Our target is an acyl-CoA thioesterase from Bacillaceae: MKGIDYIQDWESWRRGFHFYTTVEVRFSEVDPFNHLNNTIPFVYFEDARIRLFKELGFMQEWNKPDSKTIPVVADLQCNYLEQVLFDETLKIFVKIAYIGTTSIDLHYLAENSEENPVLVGRGRIVHIDKHKGAPEKWTVSMVDRMKNMQK

We start from this 75-residue minibinder: MDLFPVFLEKLESIAYRLLKLVFDDPDPEFDDIEAYYDPKEEAYTAIFESDKFSVEVQYDLGGNLKIIIRRFRKV

Structure prediction before any mutation:
Amino acid sequence: MKGIDYIQDWESWRRGFHFYTTVEVRFSEVDPFNHLNNTIPFVYFEDARIRLFKELGFMQEWNKPDSKTIPVVADLQCNYLEQVLFDETLKIFVKIAYIGTTSIDLHYLAENSEENPVLVGRGRIVHIDKHKGAPEKWTVSMVDRMKNMQK
Amino acid sequence: MDLFPVFLEKLESIAYRLLKLVFDDPDPEFDDIEAYYDPKEEAYTAIFESDKFSVEVQYDLGGNLKIIIRRFRKV
């Protein structure tokens, strides 16, 4: 495995993934040579991230009319390891790799049906006060929920 | 990998679509485009910048691709 700077030890990093979604690669998502379009992994990562937030109870809170905060994606990265074909089934794993005061780092791993890694990625999410547009601390409840998900 | 004008136009289209689809930028306009070989990373690099985002695409000598999108903090 070629060195990827946010992955220190592949085996321990991989063992930390528990939460995932499943996608089936659609015909519209591949190019004429039956290879996954390079933009689509970011859509898969987004879907997995939203489902993780829903599992944590954050989307229900952020969808409320009186919510004062929103999550903002500060960066997002994808490393393409293997070609992905039409009609493959992928597990899209996501984990909370680091919990900061006003942000978190999410890591992603996509595996095909043979459990081979095909994509990895990362992204930083910043908790933002909607009115001020400035970073906002995670609440104690949010931090507790995120730490419990890391177990 | 070769970073000639036709290839860069394709990469710009990918960057444009990513900003629209993932970051909800309705009409990204890149006002700075750089392409070069990075000897430290041993990779060909293309960087597309708008007023809100940068999109970096790298191909290393082994043909491995990575794409990095960053939001500028002023947004």

The site is an exposed strand of the target, V72 to Y80, beside a helix carrying T39 and F42, with N38 in the adjoining loop. The binder pairs its fourth strand with that strand and rests its first helix against the target's helix. Every structure and binding effect here is computed, not measured. We compare each candidate with the best design so far, the incumbent.

## Position 74

We begin with K to L at position 74, where the binder's loop lysine has no steady target contact. The mutation is predicted to improve binding. Leucine settles against the target's A74, V126 and I128, and the binder's V75 reaches target G133. This nonpolar patch probably suits leucine better than a charged side chain. We carry L74 forward.

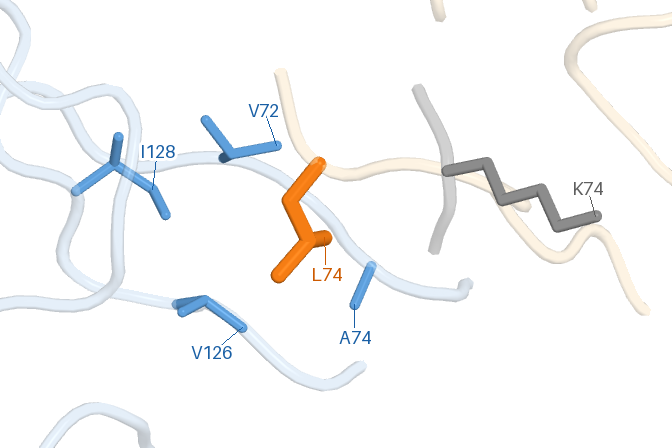
K to L at position 74 near target V72, A74, V126 and I128, with the old binder overlaid on the new pose (old side chain gray, new orange, target residues blue). Each close-up shows one of several predicted models, with close polar atoms joined by dashes; the text goes by what most predictions agree on, which may be fewer bonds.

## Position 69

Now take I to V at position 69. The isoleucine touches the target's F42 and forms a backbone hydrogen bond with its L76. Predicted affinity rises. Valine keeps the bond and gives up the F42 contact, while binder K66 gains target Q77 and binder L74 gains target V72. Perhaps a smaller residue lets the strand settle. V69 joins the incumbent.

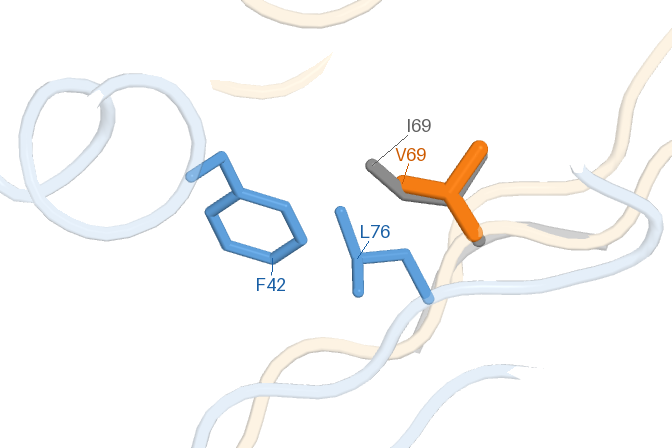
I to V at position 69, with target F42 and L76.

## Positions 22 and 65

This candidate combines V to L at position 22 with L to K at position 65. The valine touches target F42; the leucine contacts target N38 and Y80, pairing backbones with the latter. Predicted binding is essentially unchanged, so the incumbent stays. L22 still meets F42, and K65 keeps only the backbone bond. The binder's N64 takes over the packing against N38 and Y80, which may compensate.

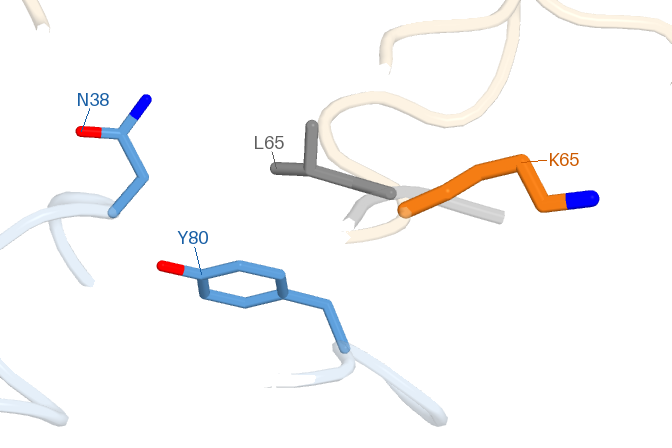
L to K at position 65, with target N38 and Y80.

## Positions 66 and 71

Next come K to E at position 66 and R to N at position 71. The lysine lies against target Q77 and N79. The arginine contacts target V72 and A74 and hydrogen-bonds to the backbones of V73 and A74. Together, the mutations are expected to hurt. E66 adds a hydrogen bond to N79, but N71 loses V72 and V73, and the binder's loop leaves target I128 and G133. Arginine's reach may matter, though we cannot separate the two effects.

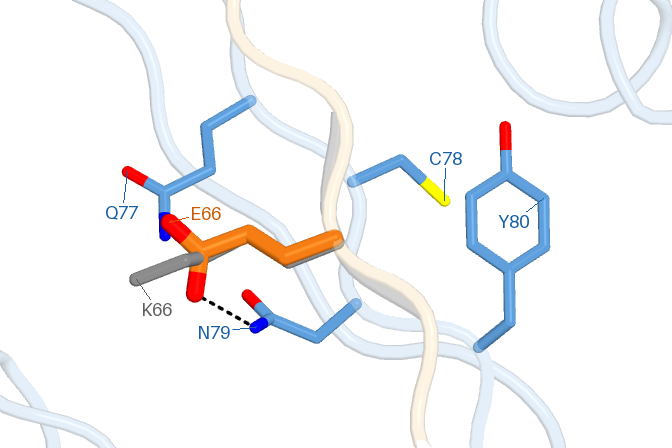
K to E at position 66, with target Q77, C78, N79 and Y80.

## Positions 14 and 18

On the binder's helix, we try I to H at position 14 and L to H at position 18. The isoleucine only grazes target N38 and T39; the leucine rests on T39 and F42. Predicted affinity falls sharply, and the binder cannot be placed reliably. A polar ring may fit poorly against F42, but either histidine could be responsible.

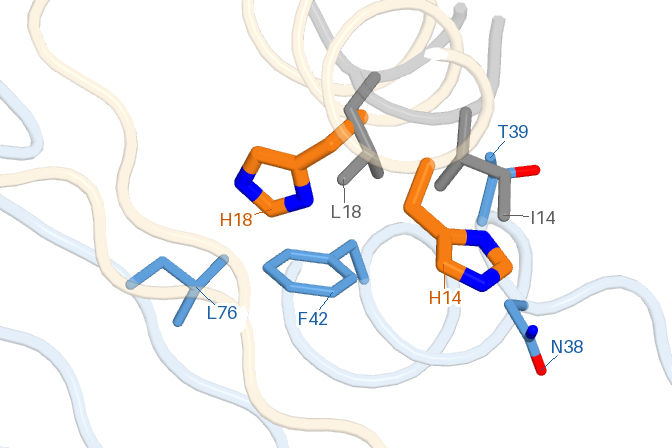
Histidines at positions 14 and 18, overlaid on the earlier design's pose, with target N38, T39, F42 and L76.

## Position 18

What about L to F at position 18, the residue resting on target T39 and F42? This is predicted to impair binding severely. The pose shifts, F18 meets target L76 instead, and the binder's V22 and F23 lose their contacts. The ring is probably too bulky for leucine's place.

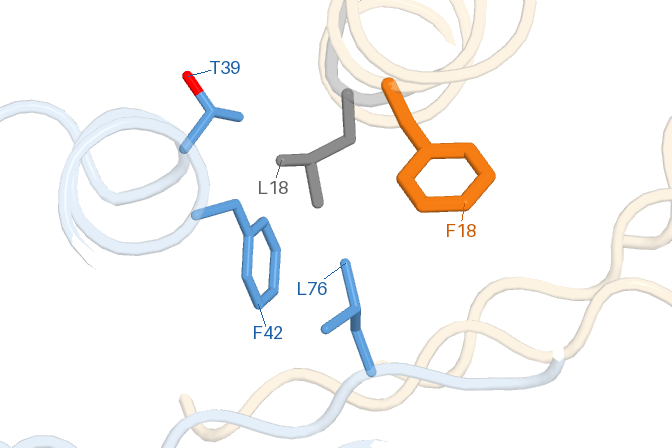
L to F at position 18, with target T39, F42 and L76.

## Position 69 again

Consider V to A at position 69, where valine pairs its backbone with target L76. Predicted binding stays about level, and we keep valine. Alanine preserves the backbone bond while small contacts rearrange elsewhere. A large side chain seems unnecessary here.

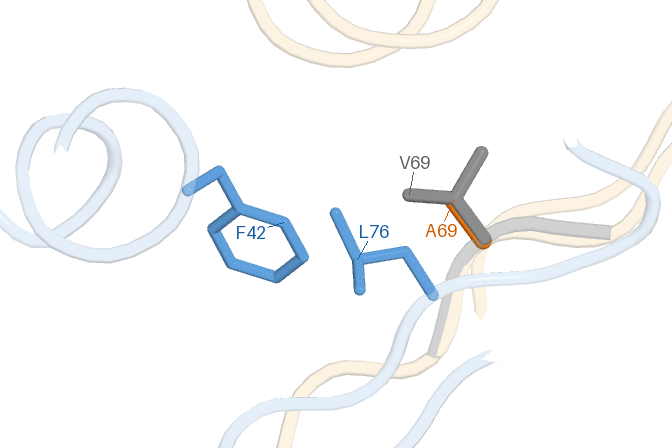
V to A at position 69, with target F42 and L76.

## Position 65

Here is L to P at position 65, replacing the leucine that contacts target N38 and Y80. Predicted binding is reduced. Proline retains the packing and backbone bond with Y80 but loses N38, and binder R70 leaves target D75. Lysine also loses N38, so proline's rigid backbone is the likelier cause.

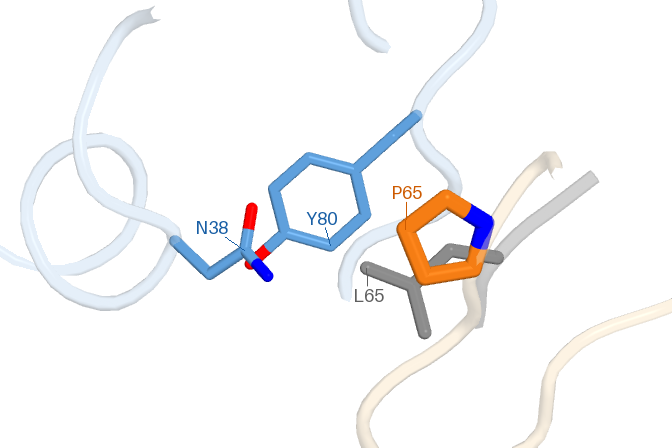
L to P at position 65, with target N38 and Y80.

## Position 70

We turn to R to M at position 70, whose arginine lies against the target's D75. The mutation is expected to hurt badly. The pose shifts: M70 packs against target F42 and L76 and takes over the backbone bond to L76, while binder K66 now pairs with target Y80. The strand appears to slip out of register, perhaps to bury the methionine.

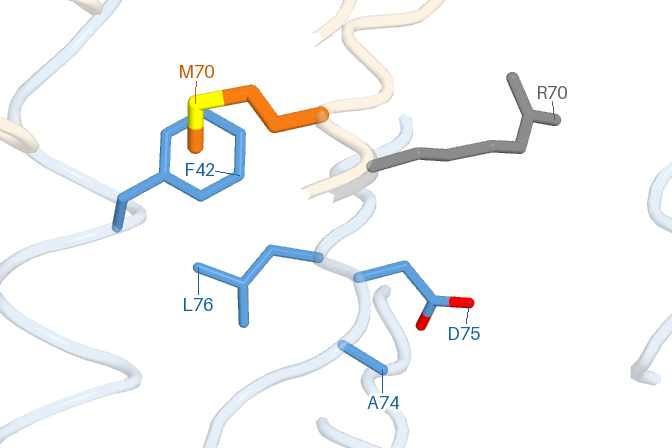
R to M at position 70, with target F42, A74, D75 and L76.

## Positions 67 and 75

This pair is I to N at position 67 and V to E at position 75. The isoleucine contacts target F42 and Y80 and pairs backbones with C78; the valine touches target G133. Predicted affinity falls steeply, and no dependable pose emerges. Both mutations put polar groups where nonpolar ones packed, so either could be the cause.

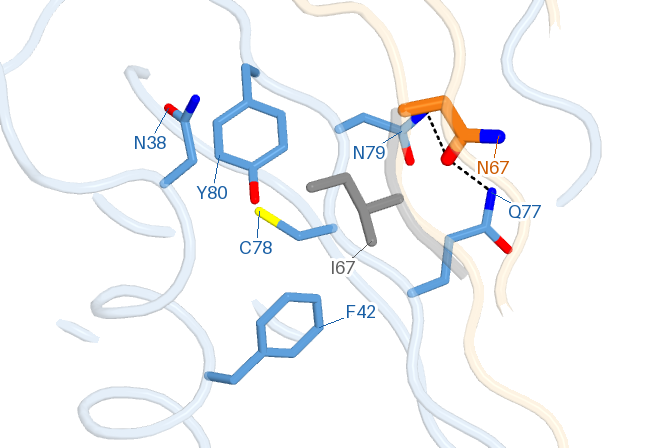
I to N at position 67, with target N38, F42 and Q77 through Y80.

## Positions 23 and 75

Now we have F to R at position 23 and V to R at position 75. The phenylalanine covers target V73 and L76, and the valine meets target G133. Predicted binding is greatly reduced. Neither arginine holds a steady contact, and binder V22 loses target F42. Charge probably suits these surfaces poorly, though we cannot apportion the loss.

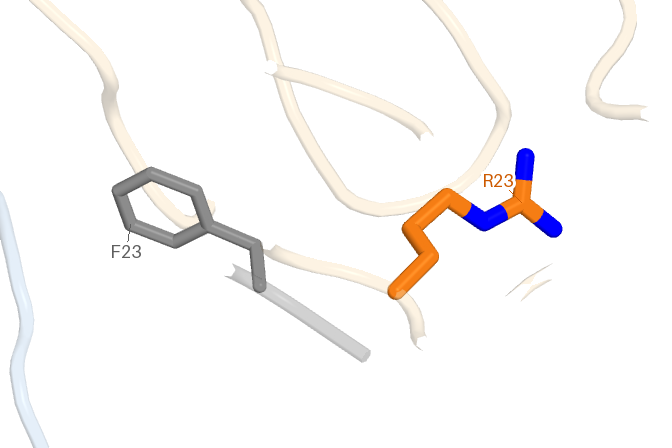
F to R at position 23, with the old binder overlaid on the new pose and no target residue close enough to draw.

## Position 18 again

Take L to D at position 18, again replacing the leucine against target T39 and F42. The mutation is predicted to impair binding drastically, leaving no reliable pose. Burying a carboxylate beside F42 is likely costly. Alongside phenylalanine, this suggests that both size and nonpolar character matter here.

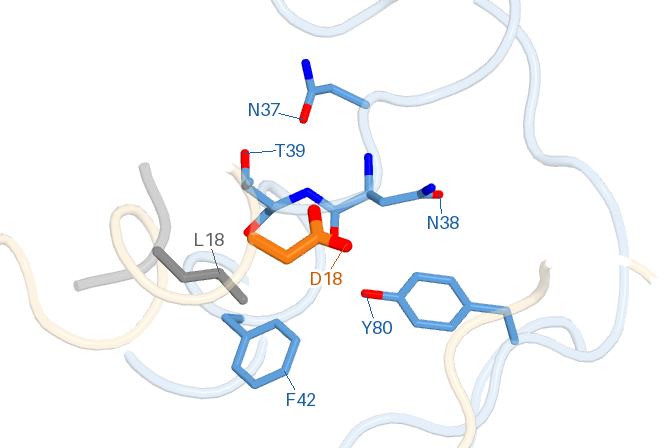
L to D at position 18, overlaid on the earlier design's pose, with target N37, N38, T39, F42 and Y80.

## Positions 65 and 71

We combine L to I at position 65 with R to M at position 71. The leucine contacts target N38 and Y80, and the arginine spans target V72 to A74. Predicted affinity falls a long way. I65 keeps Y80 but loses N38, and M71 retains only its backbone bond to A74. Both candidates lacking R71 lose the V73 hydrogen bond, which is suggestive, although neither isolates that change.

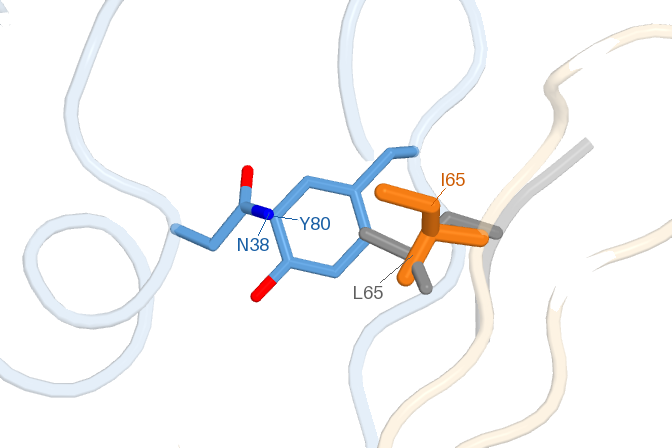
L to I at position 65, with target N38 and Y80.

## Position 22

Here is V to L at position 22 alone, where valine touches target F42. It is expected to hurt considerably. Yet leucine keeps F42 and adds target L76, so the contacts offer no explanation. The same mutation is tolerated alongside K65, so its effect seems to depend on context.

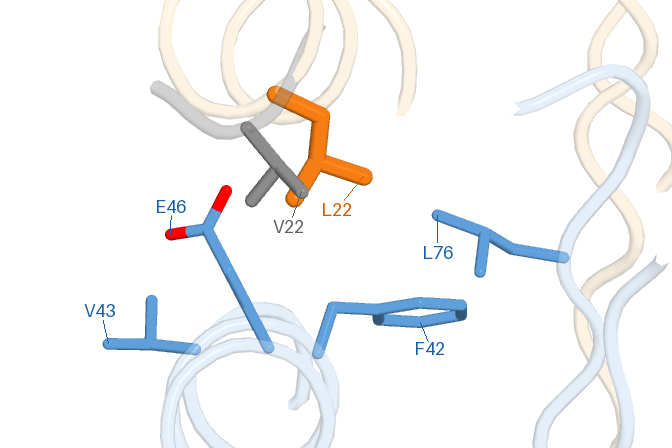
V to L at position 22, with target F42, V43, E46 and L76.

## Position 65 again

Now try L to W at position 65, next to target N38 and Y80. Predicted binding is roughly unchanged, and leucine stays. Tryptophan loses N38 but keeps its packing and backbone bond with Y80. This end of the strand apparently has room for varied side chains.

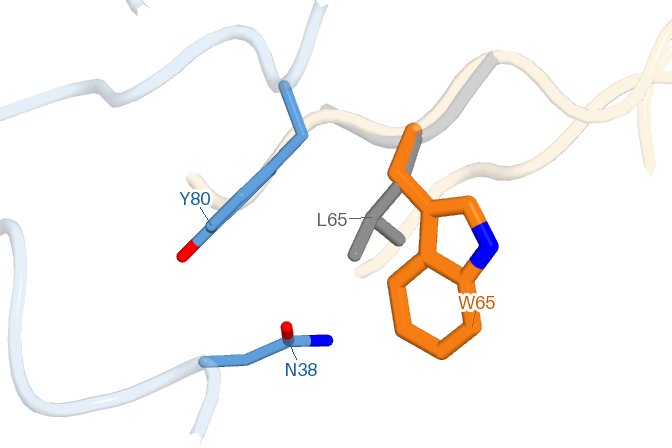
L to W at position 65, with target N38 and Y80.

## Position 74 again

We return to the loop with L to N at position 74. The leucine contacts target V72, A74, V126 and I128. Predicted affinity falls. Like the original lysine, asparagine finds no steady contact, supporting the idea that this patch favors a nonpolar partner.

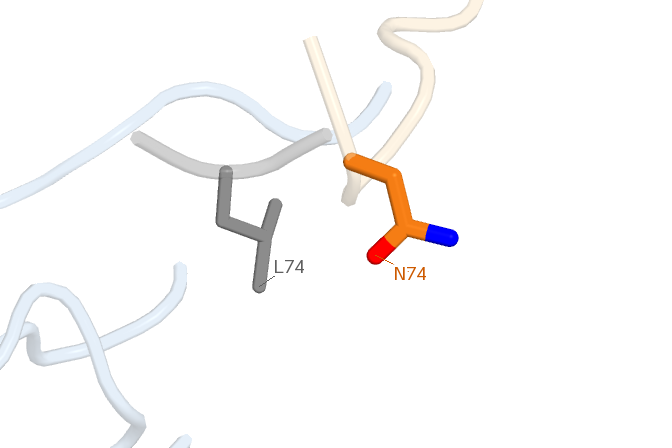
L to N at position 74, with the old binder overlaid on the new pose and no target residue close enough to draw.

## Positions 6 and 14

This candidate has V to E at position 6 and I to E at position 14. The valine makes no steady target contact, and the isoleucine just brushes target N38 and T39. The pair is expected to help. E14 packs against both and hydrogen-bonds to N38, while E6 stays clear of the target. A polar partner for this polar rim is a plausible reason, though neither mutation is tested alone. We carry both forward.

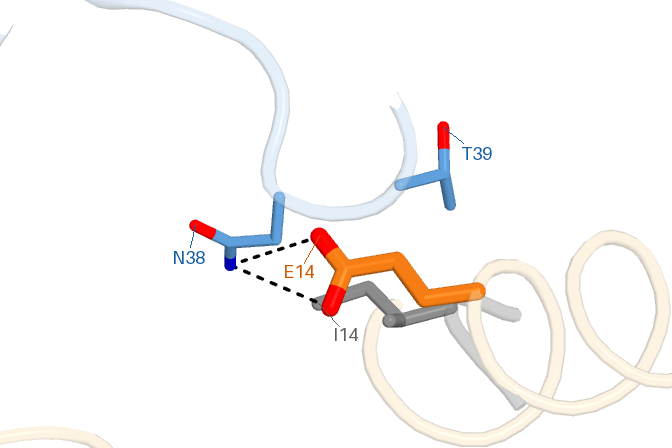
I to E at position 14, with target N38 and T39.

## Positions 7 and 61

Consider F to W at position 7 and L to E at position 61, where neither residue steadily touches the target. Predicted binding is much the same. The replacements also stay off the interface, which probably explains it, and we keep neither.

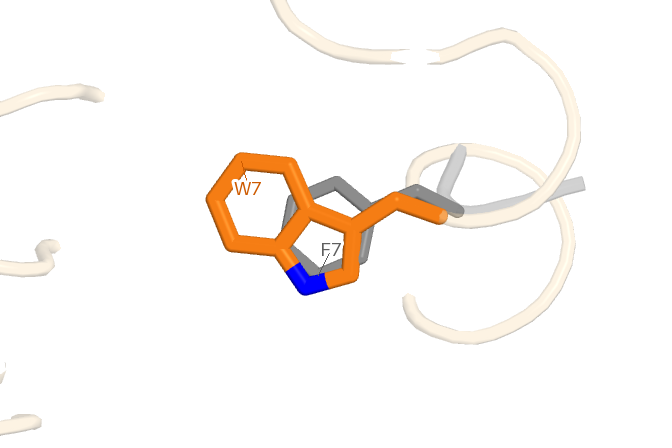
F to W at position 7, with no target residue close enough to draw.

## What this target favors

The best design carries E6, E14, V69 and L74, and its predicted binding is far better than at the start: MDLFPEFLEKLESEAYRLLKLVFDDPDPEFDDIEAYYDPKEEAYTAIFESDKFSVEVQYDLGGNLKIIVRRFRLV

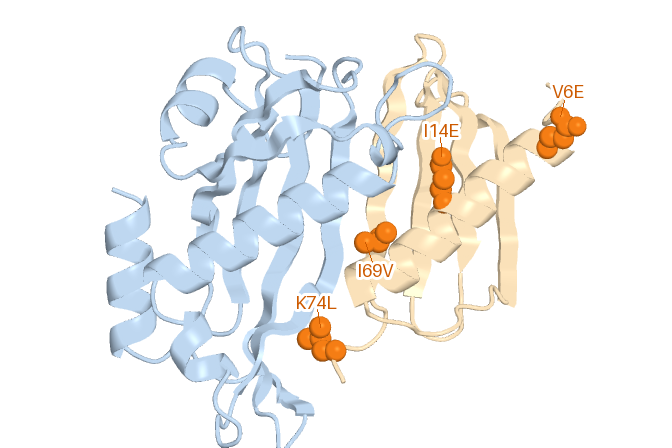
The final complex, with the target pale blue, the binder pale orange and side chains that differ from the start as orange spheres.

The predictions favor a binder strand whose positions 65, 67, 69 and 71 pair with the backbone of target Y80, C78, L76 and A74. They prefer a small residue at 69 and tolerate variety at 65, though proline fares poorly. R70 appears to preserve the register, and R71 is worth retaining, on evidence from paired mutations.

Around target F42, V73 and L76, they favor closely fitted nonpolar side chains: L18 and V22, and probably F23 and I67. In the binder's loop, L74 suits the target's A74, V126 and I128 patch, with V75 alongside. At the rim, glutamate at 14 offers a hydrogen bond to target N38.

The predictions argue against polar or charged groups on those nonpolar surfaces, extra bulk at 18, leucine alone at 22, and methionine at 70.